# Side-chain swaps in a minibinder against an RNase III domain-containing protein

The target was an RNase III domain-containing protein from Lithohypha guttulata.

Target sequence: MGNKSKKAEPNMVSDATVEEITGYHFHDIDLMHEAITAAGMGSDGNKRLALVGDALIRLVTVDDWYPSGKSPADGQKSFTEIGTNEVLSLVGREQGVADIIVHNPCHGRSVPKTTLASSMEAIIGAVWVDSGKSLVDVRRVMQNLHILQD

Starting binder sequence: SAELLGMIDELERRAEVLAARLKAIWRRAEGDSEAVKDVILYQARLHYNEIKLRRMRRLLESGEATPEDKREMRAELDAIRASLAELRRAADAM

Computed backbone of the complex, before any changes:
Amino acid sequence: MGNKSKKAEPNMVSDATVEEITGYHFHDIDLMHEAITAAGMGSDGNKRLALVGDALIRLVTVDDWYPSGKSPADGQKSFTEIGTNEVLSLVGREQGVADIIVHNPCHGRSVPKTTLASSMEAIIGAVWVDSGKSLVDVRRVMQNLHILQD
Amino acid sequence: SAELLGMIDELERRAEVLAARLKAIWRRAEGDSEAVKDVILYQARLHYNEIKLRRMRRLLESGEATPEDKREMRAELDAIRASLAELRRAADAM
């Protein structure tokens, strides 16, 4: 598993950090590392955090819909769209998340769509845990990632 | 370094205008799931361009950018300019 850096300096022009992408500063660095570590080789990696993030994305999306007064049918379209592996993986890839994921060396350097989507969910779940269950921080990260509109 | 900072300033202004425009397009696209996906993708791509601009500005302002860093910055700024032009054309088509 090639998930540990050899202390090489990041490329200051091109390499983005988790904090730069999310706008959130992690207090527990081990939690941040768990969030970006893909499952594999007998490890669940970030799958537990991804379950937390999946629930949060659904909650926040429904919470935004409720005061809008729109019909449940209109809300259902929105909920279904935002939390899909398709949308999460596209958004993550466009913002450099695929490049920061630590993944199983047996998969090579390619990050599958589902792994990328789960890592996006795991990052959101980790923000929840690290922030002491702050929905404000979760919403802000979702907005920065553009999976929630301001 | 003044030239590079000037390029960053201009591209940040273009990005700001595009960000506001994409938000307005998103509001019109509500209910059209393909249009919503496109806008979210364009917003994400724009956000990444903004991150890179901020990082390059920070490196220049630190005084620690090497000549190699500055050459790489110019190439990256050219790529960002092209990306913003593509995003503008995509927004025009919506």

All structures and binding outcomes here were predicted by computation, and none was measured.

## 1. R55L/M56I

Swapping R55L/M56I into helix 2 of the starting binder made the modelled interaction much weaker. R55 had formed a salt bridge with target E20 and hydrogen bonds to the target backbone at N11, M12, S14 and D15, while M56 had rested on target V13. The binder now took a different pose, with L55 against target E86 and L90 and I56 lacking a steady partner. Leucine's inability to replace those polar bonds was a plausible cause, though the swaps were not separated.

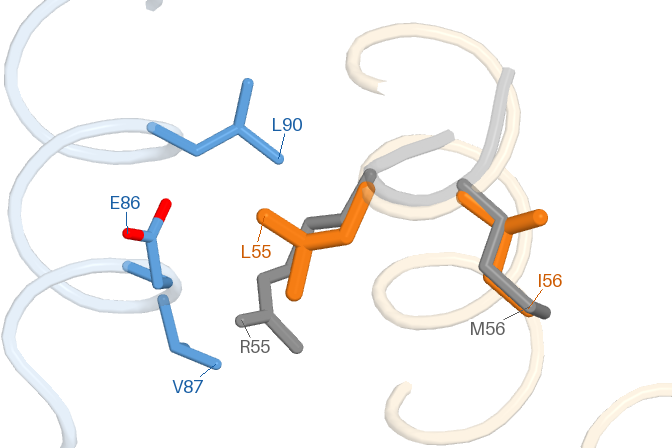
R55L/M56I near target E86, V87 and L90, with the old binder laid onto the new pose, old side chains in gray, new ones in orange and target residues in blue. Throughout, dashed lines are the polar contacts of just the one model drawn; the text counts only contacts that most of the models share.

## 2. I51N

With I51N, also in helix 2, the predicted interaction was far weaker than in the starting design. Isoleucine had packed against target E20 and I21, whereas the asparagine variant could not be placed reliably. A polar amide was probably a poor substitute for a hydrocarbon side chain on this patch.

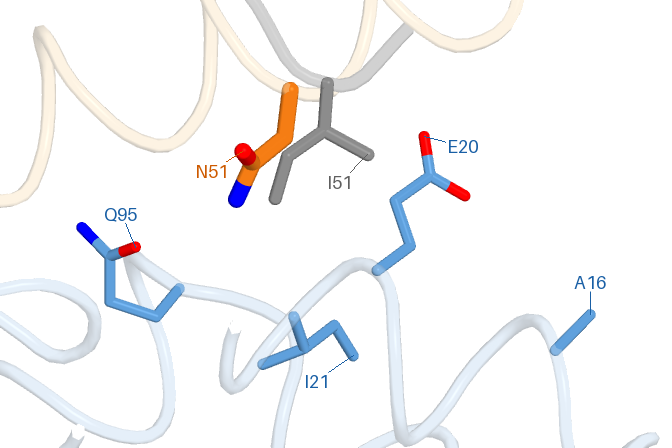
I51N with target A16, E20, I21 and Q95.

## 3. I51F/R55A

The pair I51F/R55A greatly weakened the modelled interaction relative to the start, and no dependable pose emerged. Alanine lacked the reach and charge that had tied R55 to target E20 and the nearby loop. Phenylalanine kept position 51 hydrophobic but may have been too bulky beside target I21. Either swap could have been responsible.

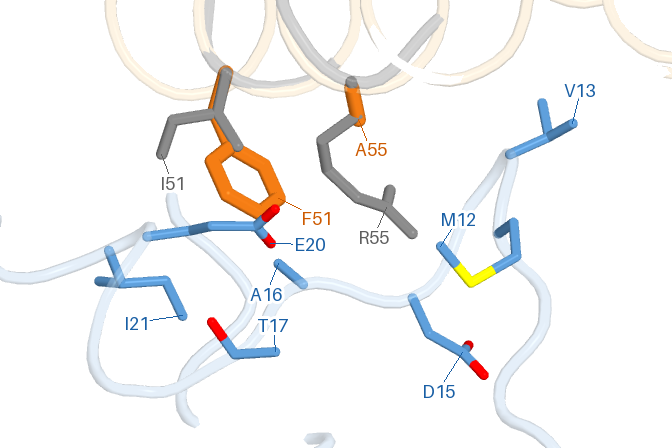
I51F/R55A laid onto the earlier design's pose, near target M12, V13, D15, E20 and I21.

## 4. E30K/S33A

Combining E30K, in the loop after helix 1, with S33A in helix 2 gave a weaker predicted interaction than the start. E30 had formed a salt bridge with target K70, but K30, now of the same charge as that residue, found no lasting contact. A33 packed against target E81, which serine had only grazed, and binder R55 lost its hydrogen bond to the target N11 backbone. The broken charge pair may have outweighed the added packing.

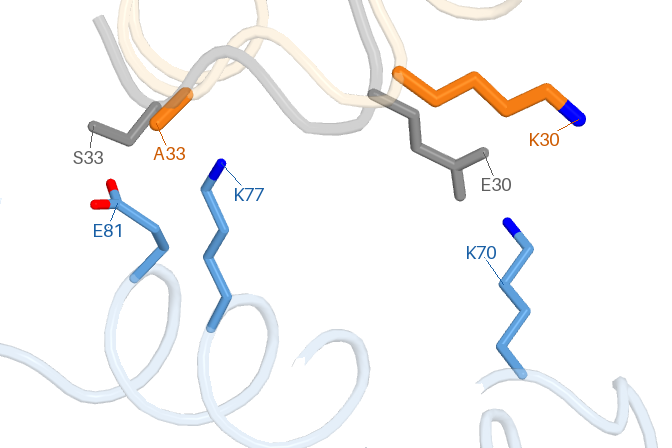
E30K/S33A with target K70, K77 and E81.

## 5. A44K

The modelled interaction became much weaker when A44K was made in the starting design. This helix 2 alanine had sat against target V91 and Q95, and with lysine the binder's placement became uncertain. The likely explanation was that a site snug around a methyl group had no room for a long, charged side chain.

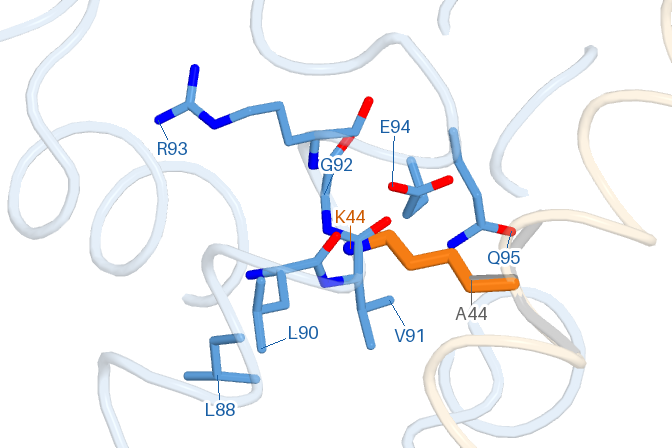
A44K laid onto the earlier design's pose, near target L90, V91, E94 and Q95.

## 6. R55Y

R55Y alone left the predicted interaction far weaker than at the start. The arginine's bonds to target E20 and the loop from N11 to D15 gave way to a complex with no well-defined arrangement. Tyrosine's neutral hydroxyl apparently could not stand in for a positively charged guanidinium group able to donate hydrogen bonds in several directions.

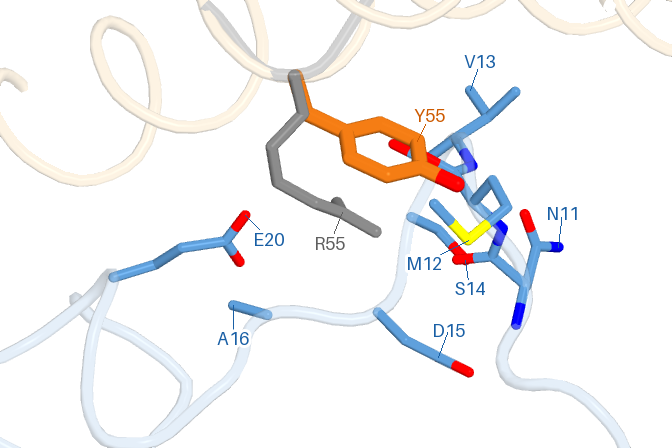
R55Y laid onto the earlier design's pose, beside target N11 through A16 and E20.

## 7. R55F

With R55F, the modelled interaction was again much weaker than the starting one, and the pose was unreliable. Phenylalanine offered neither a charge for target E20 nor side-chain donors for the target backbone. Together with the leucine, alanine and tyrosine designs, this suggested that position 55 depended on arginine's polar chemistry, which bulk did not replace.

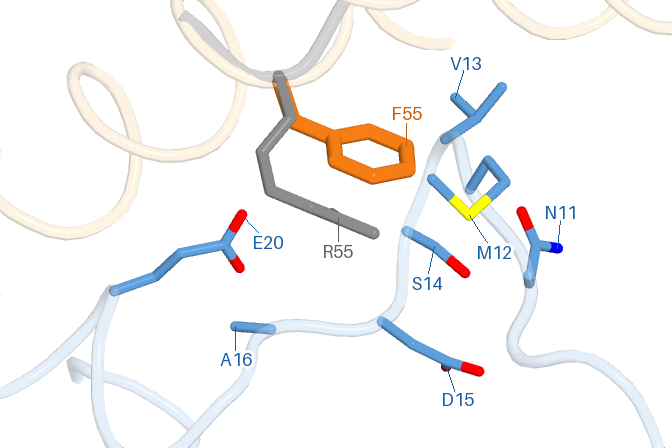
R55F laid onto the earlier design's pose, beside target N11 through A16 and E20.

## 8. Y48K

The helix 2 swap Y48K weakened the computed interaction compared with the start. Tyrosine had lain across target E94, Q95 and G96, while lysine touched only Q95. Other binder residues lost contacts too: R45 its packing on target E94, H47 its hydrogen bond to target Q95, and R55 its bond to the target N11 backbone. Binder H47 gained a bond to the target I21 backbone and binder E76 met target V13, but these apparently did not make up for the ring's broad contact.

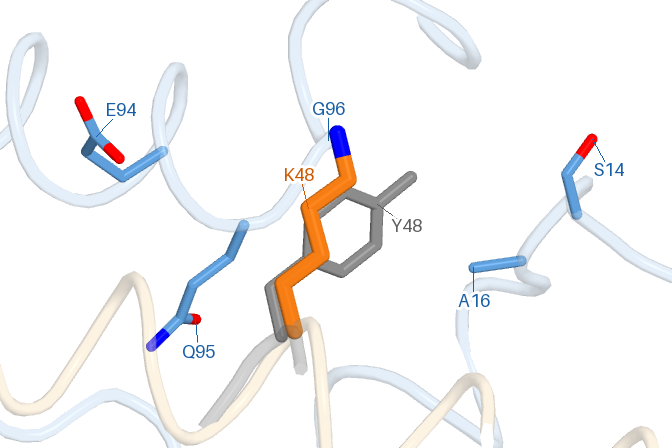
Y48K with target S14, A16, E94, Q95 and G96.

## 9. E30A

On its own, E30A produced a weaker modelled interaction than the starting design. The salt bridge to target K70 disappeared, alanine made no steady contact in its place, and binder R55 again let go of the target N11 backbone. As in design 4, the result pointed to the value of a negative charge in this binder loop.

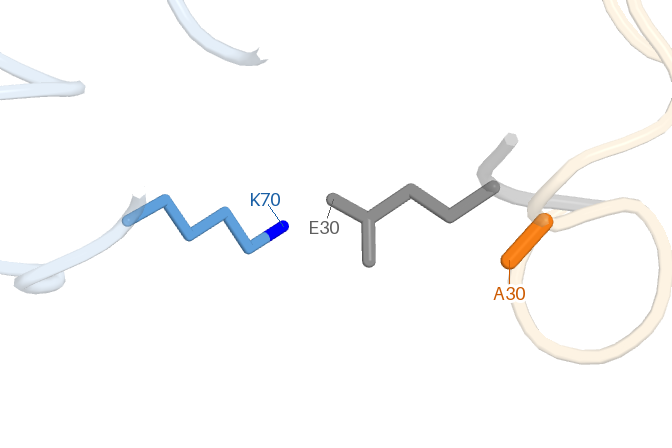
E30A with target K70.

## 10. H47W/E72Q

The predicted interaction fell far below the starting strength with H47W/E72Q, and no trustworthy pose remained. In helix 2, H47 had packed against target I21 and H146 and hydrogen-bonded to target Q95 and the N144 backbone. In helix 3, E72 had touched target V13. A large, rigid indole may have fitted the histidine's site poorly, but its effect could not be told apart from that of E72Q.

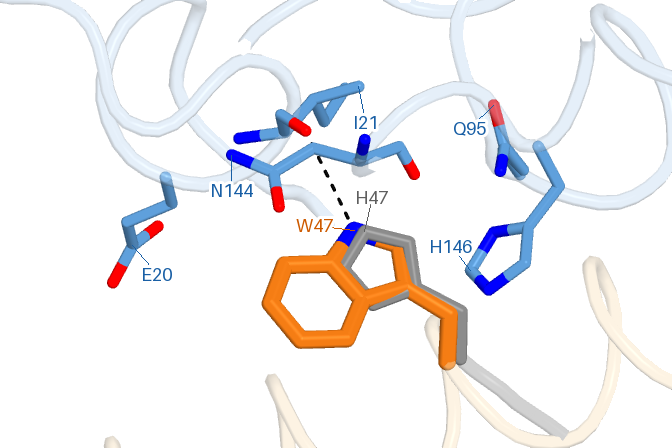
H47W with target E20, I21, Q95, N144 and H146.

## 11. K37Y

K37Y, in helix 2, made the modelled interaction much weaker than the start. Lysine's salt bridge with target E86 was exchanged for tyrosine packing on target V87 and L90. Farther away, binder H47 lost its bond to the target N144 backbone and binder E72 left target V13. The new hydrophobic contact seemed too little to repay the lost charge pair and these distant changes.

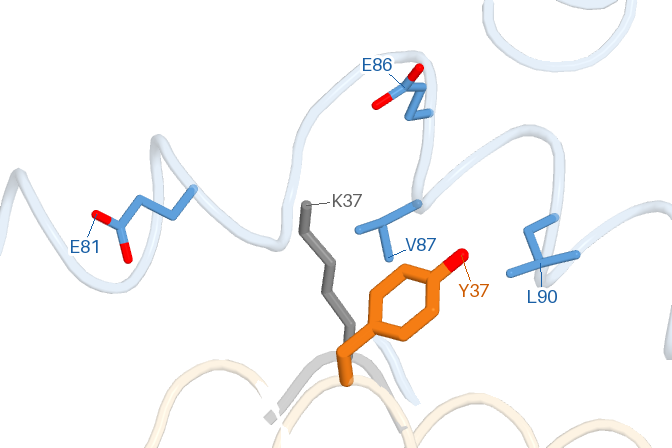
K37Y with target E81, E86, V87 and L90.

## 12. K37N/Q43L

A far weaker predicted interaction followed K37N/Q43L, so the starting binder remained the best design so far. The variant had no convincing pose. Asparagine could not keep the salt bridge to target E86. Leucine could not keep the hydrogen bond to target Q149 that Q43 had made from helix 2 while resting on target H146. Both losses may have contributed.

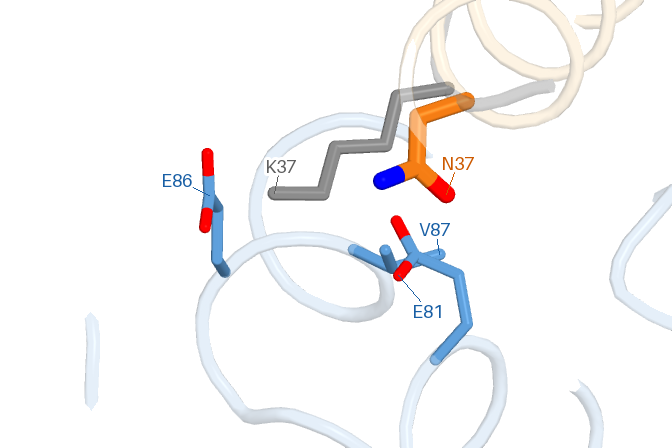
K37N laid onto the earlier design's pose, near target E81, E86 and V87.

## 13. L41K

The helix 2 swap L41K strengthened the modelled interaction, and this became the best design so far. Leucine had contacted target E94, whereas lysine lay against both L90 and E94 of the target. Its long carbon chain could plausibly cover L90 while its positive charge suited the acidic neighbour, although no salt bridge was seen. Binder R55 lost its bond to the target N11 backbone here as well, so that bond appeared dispensable.

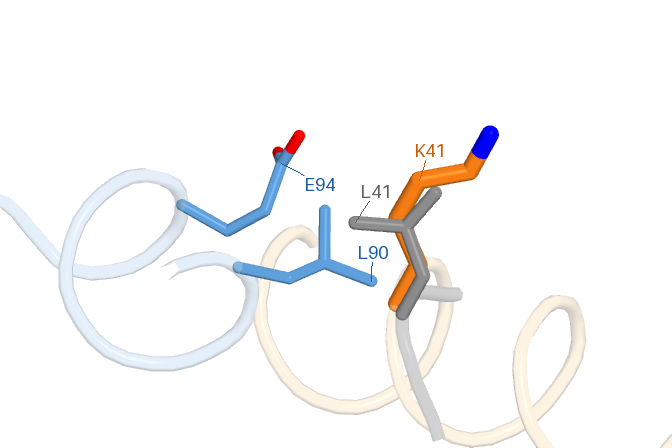
L41K with target L90 and E94.

## 14. S33P/Q43L

Adding S33P/Q43L to the L41K design left the computed interaction much weaker, with the binding pose unresolved. S33 had only brushed target E81, but proline could have distorted helix 2. Leucine again removed the amide that had bonded to target Q149. Q43L had now appeared in two unfavourable designs, but always with another swap, so its own cost stayed unknown.

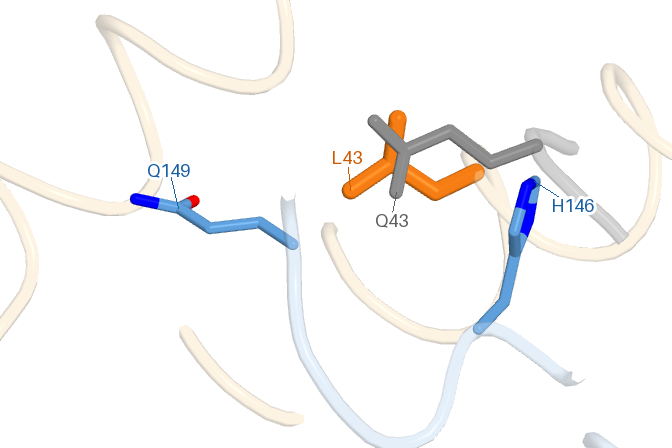
Q43L with target H146 and Q149.

## 15. W26D

Relative to the L41K design, the modelled interaction was far weaker with W26D in helix 1. Tryptophan had leaned on target Q149, and the aspartate variant settled into no clear pose. Aspartate was probably too short to keep the contact, and its charge may have been unwelcome near target D150.

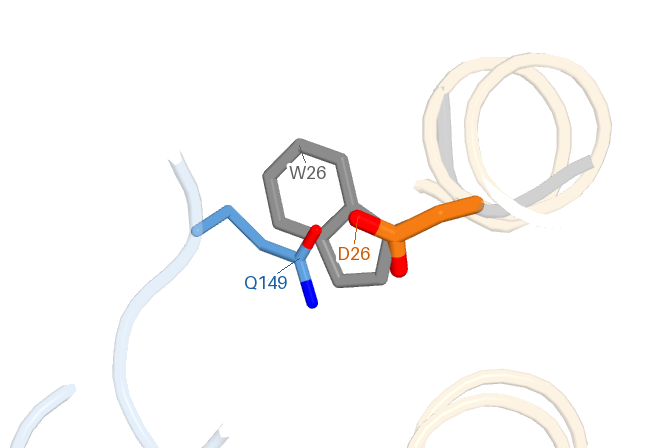
W26D laid onto the earlier design's pose, near target Q149.

## 16. H47V

H47V sharply weakened the predicted interaction of the L41K design and left its placement in doubt. Histidine had fitted among target I21, Q95 and H146, hydrogen-bonding to Q95 and the N144 backbone. Valine's short, nonpolar side chain could form neither bond, suggesting that the site called for reach and well-placed polar groups.

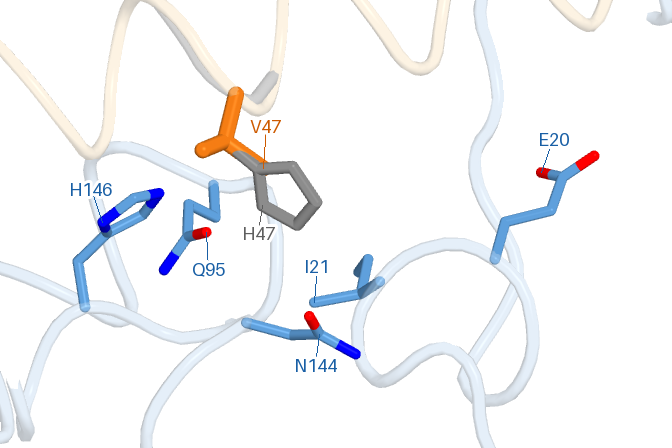
H47V laid onto the earlier design's pose, near target E20, I21, Q95, N144 and H146.

## 17. W26R

With W26R added to L41K, the modelled interaction grew stronger, and both swaps were carried forward. Arginine kept the packing on target Q149 and added hydrogen bonds to the target backbone at H146 and I147. Unlike aspartate, it was long and rich in donors, which likely suited this loop. Elsewhere, binder K23 gained packing and a backbone hydrogen bond with target Q149, the binder G31 backbone bonded to target K77, and binder A44 lost contact with target V91.

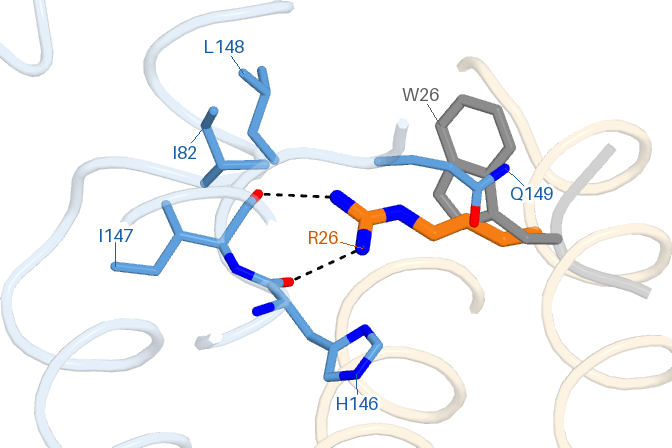
W26R with target I82 and H146 through Q149.

## 18. H47R/D69M

The pair H47R/D69M gave a stronger predicted interaction than the W26R/L41K design and was kept. R47 preserved histidine's bonds to target Q95 and the N144 backbone, added bonds to the target E20 and I21 backbone, and packed against target N144 and H146. In helix 3, M69 settled on target V13, which aspartate had scarcely reached. The extra hydrogen bonds and the hydrophobic contact could each have helped, but neither swap was tested alone.

Binder K37 also gained packing on target E86. Binder K23 lost its packing on target Q149, binder Q43 its hydrogen bond to that residue, and binder Y48 a bond to the target S14 backbone.

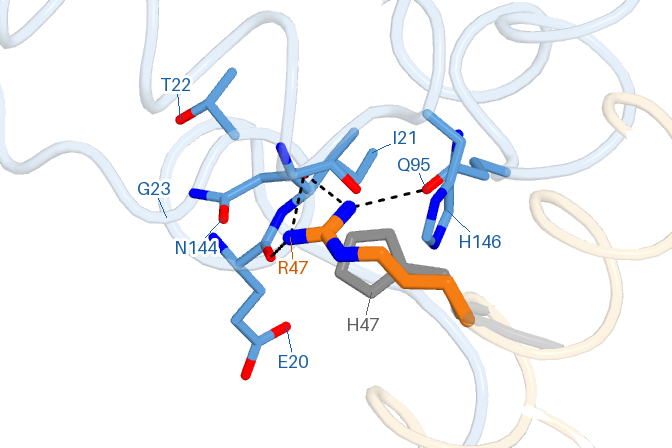
H47R with target E20, I21, Q95, N144 and H146.

## The best design overall

The best design carried W26R/L41K/H47R/D69M. Its modelled interaction was much stronger than the starting binder's, and its interface was predicted with confidence.

Final binder sequence: SAELLGMIDELERRAEVLAARLKAIRRRAEGDSEAVKDVIKYQARLRYNEIKLRRMRRLLESGEATPEMKREMRAELDAIRASLAELRRAADAM

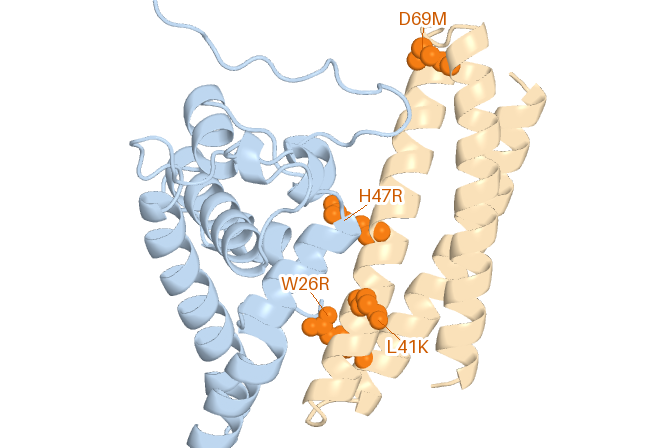
The whole final complex, with the target in pale blue, the binder in pale orange and side chains that differ from the start as orange spheres.

## What this target wants from a binder

The predictions favored an interface carried by binder helix 2, with long, positively charged side chains facing the target's acidic residues and backbone. Binder K37 paired with target E86, R45 with target E94, and R55 and R58 with target E20. Arginines at binder positions 26, 47 and 55 bonded to the target backbone, and lysine at 41 spanned target L90 and E94. The charge preference was local, since binder position 30 did best as a glutamate opposite target K70.

Around these polar contacts, the models favored a small residue at binder position 44, an aromatic ring at 48 and isoleucine at 51. Binder methionines 56, 69 and 73 gathered around target V13, though their individual contributions were not isolated.

The predictions argued against uncharged replacements at binder positions 37 and 55, removing the acid at 30, aspartate at 26, lysine at 44 or 48, valine at 47 and asparagine at 51. Proline at 33, leucine at 43, tryptophan at 47 and phenylalanine at 51 were also suspect, but only on the evidence of paired swaps.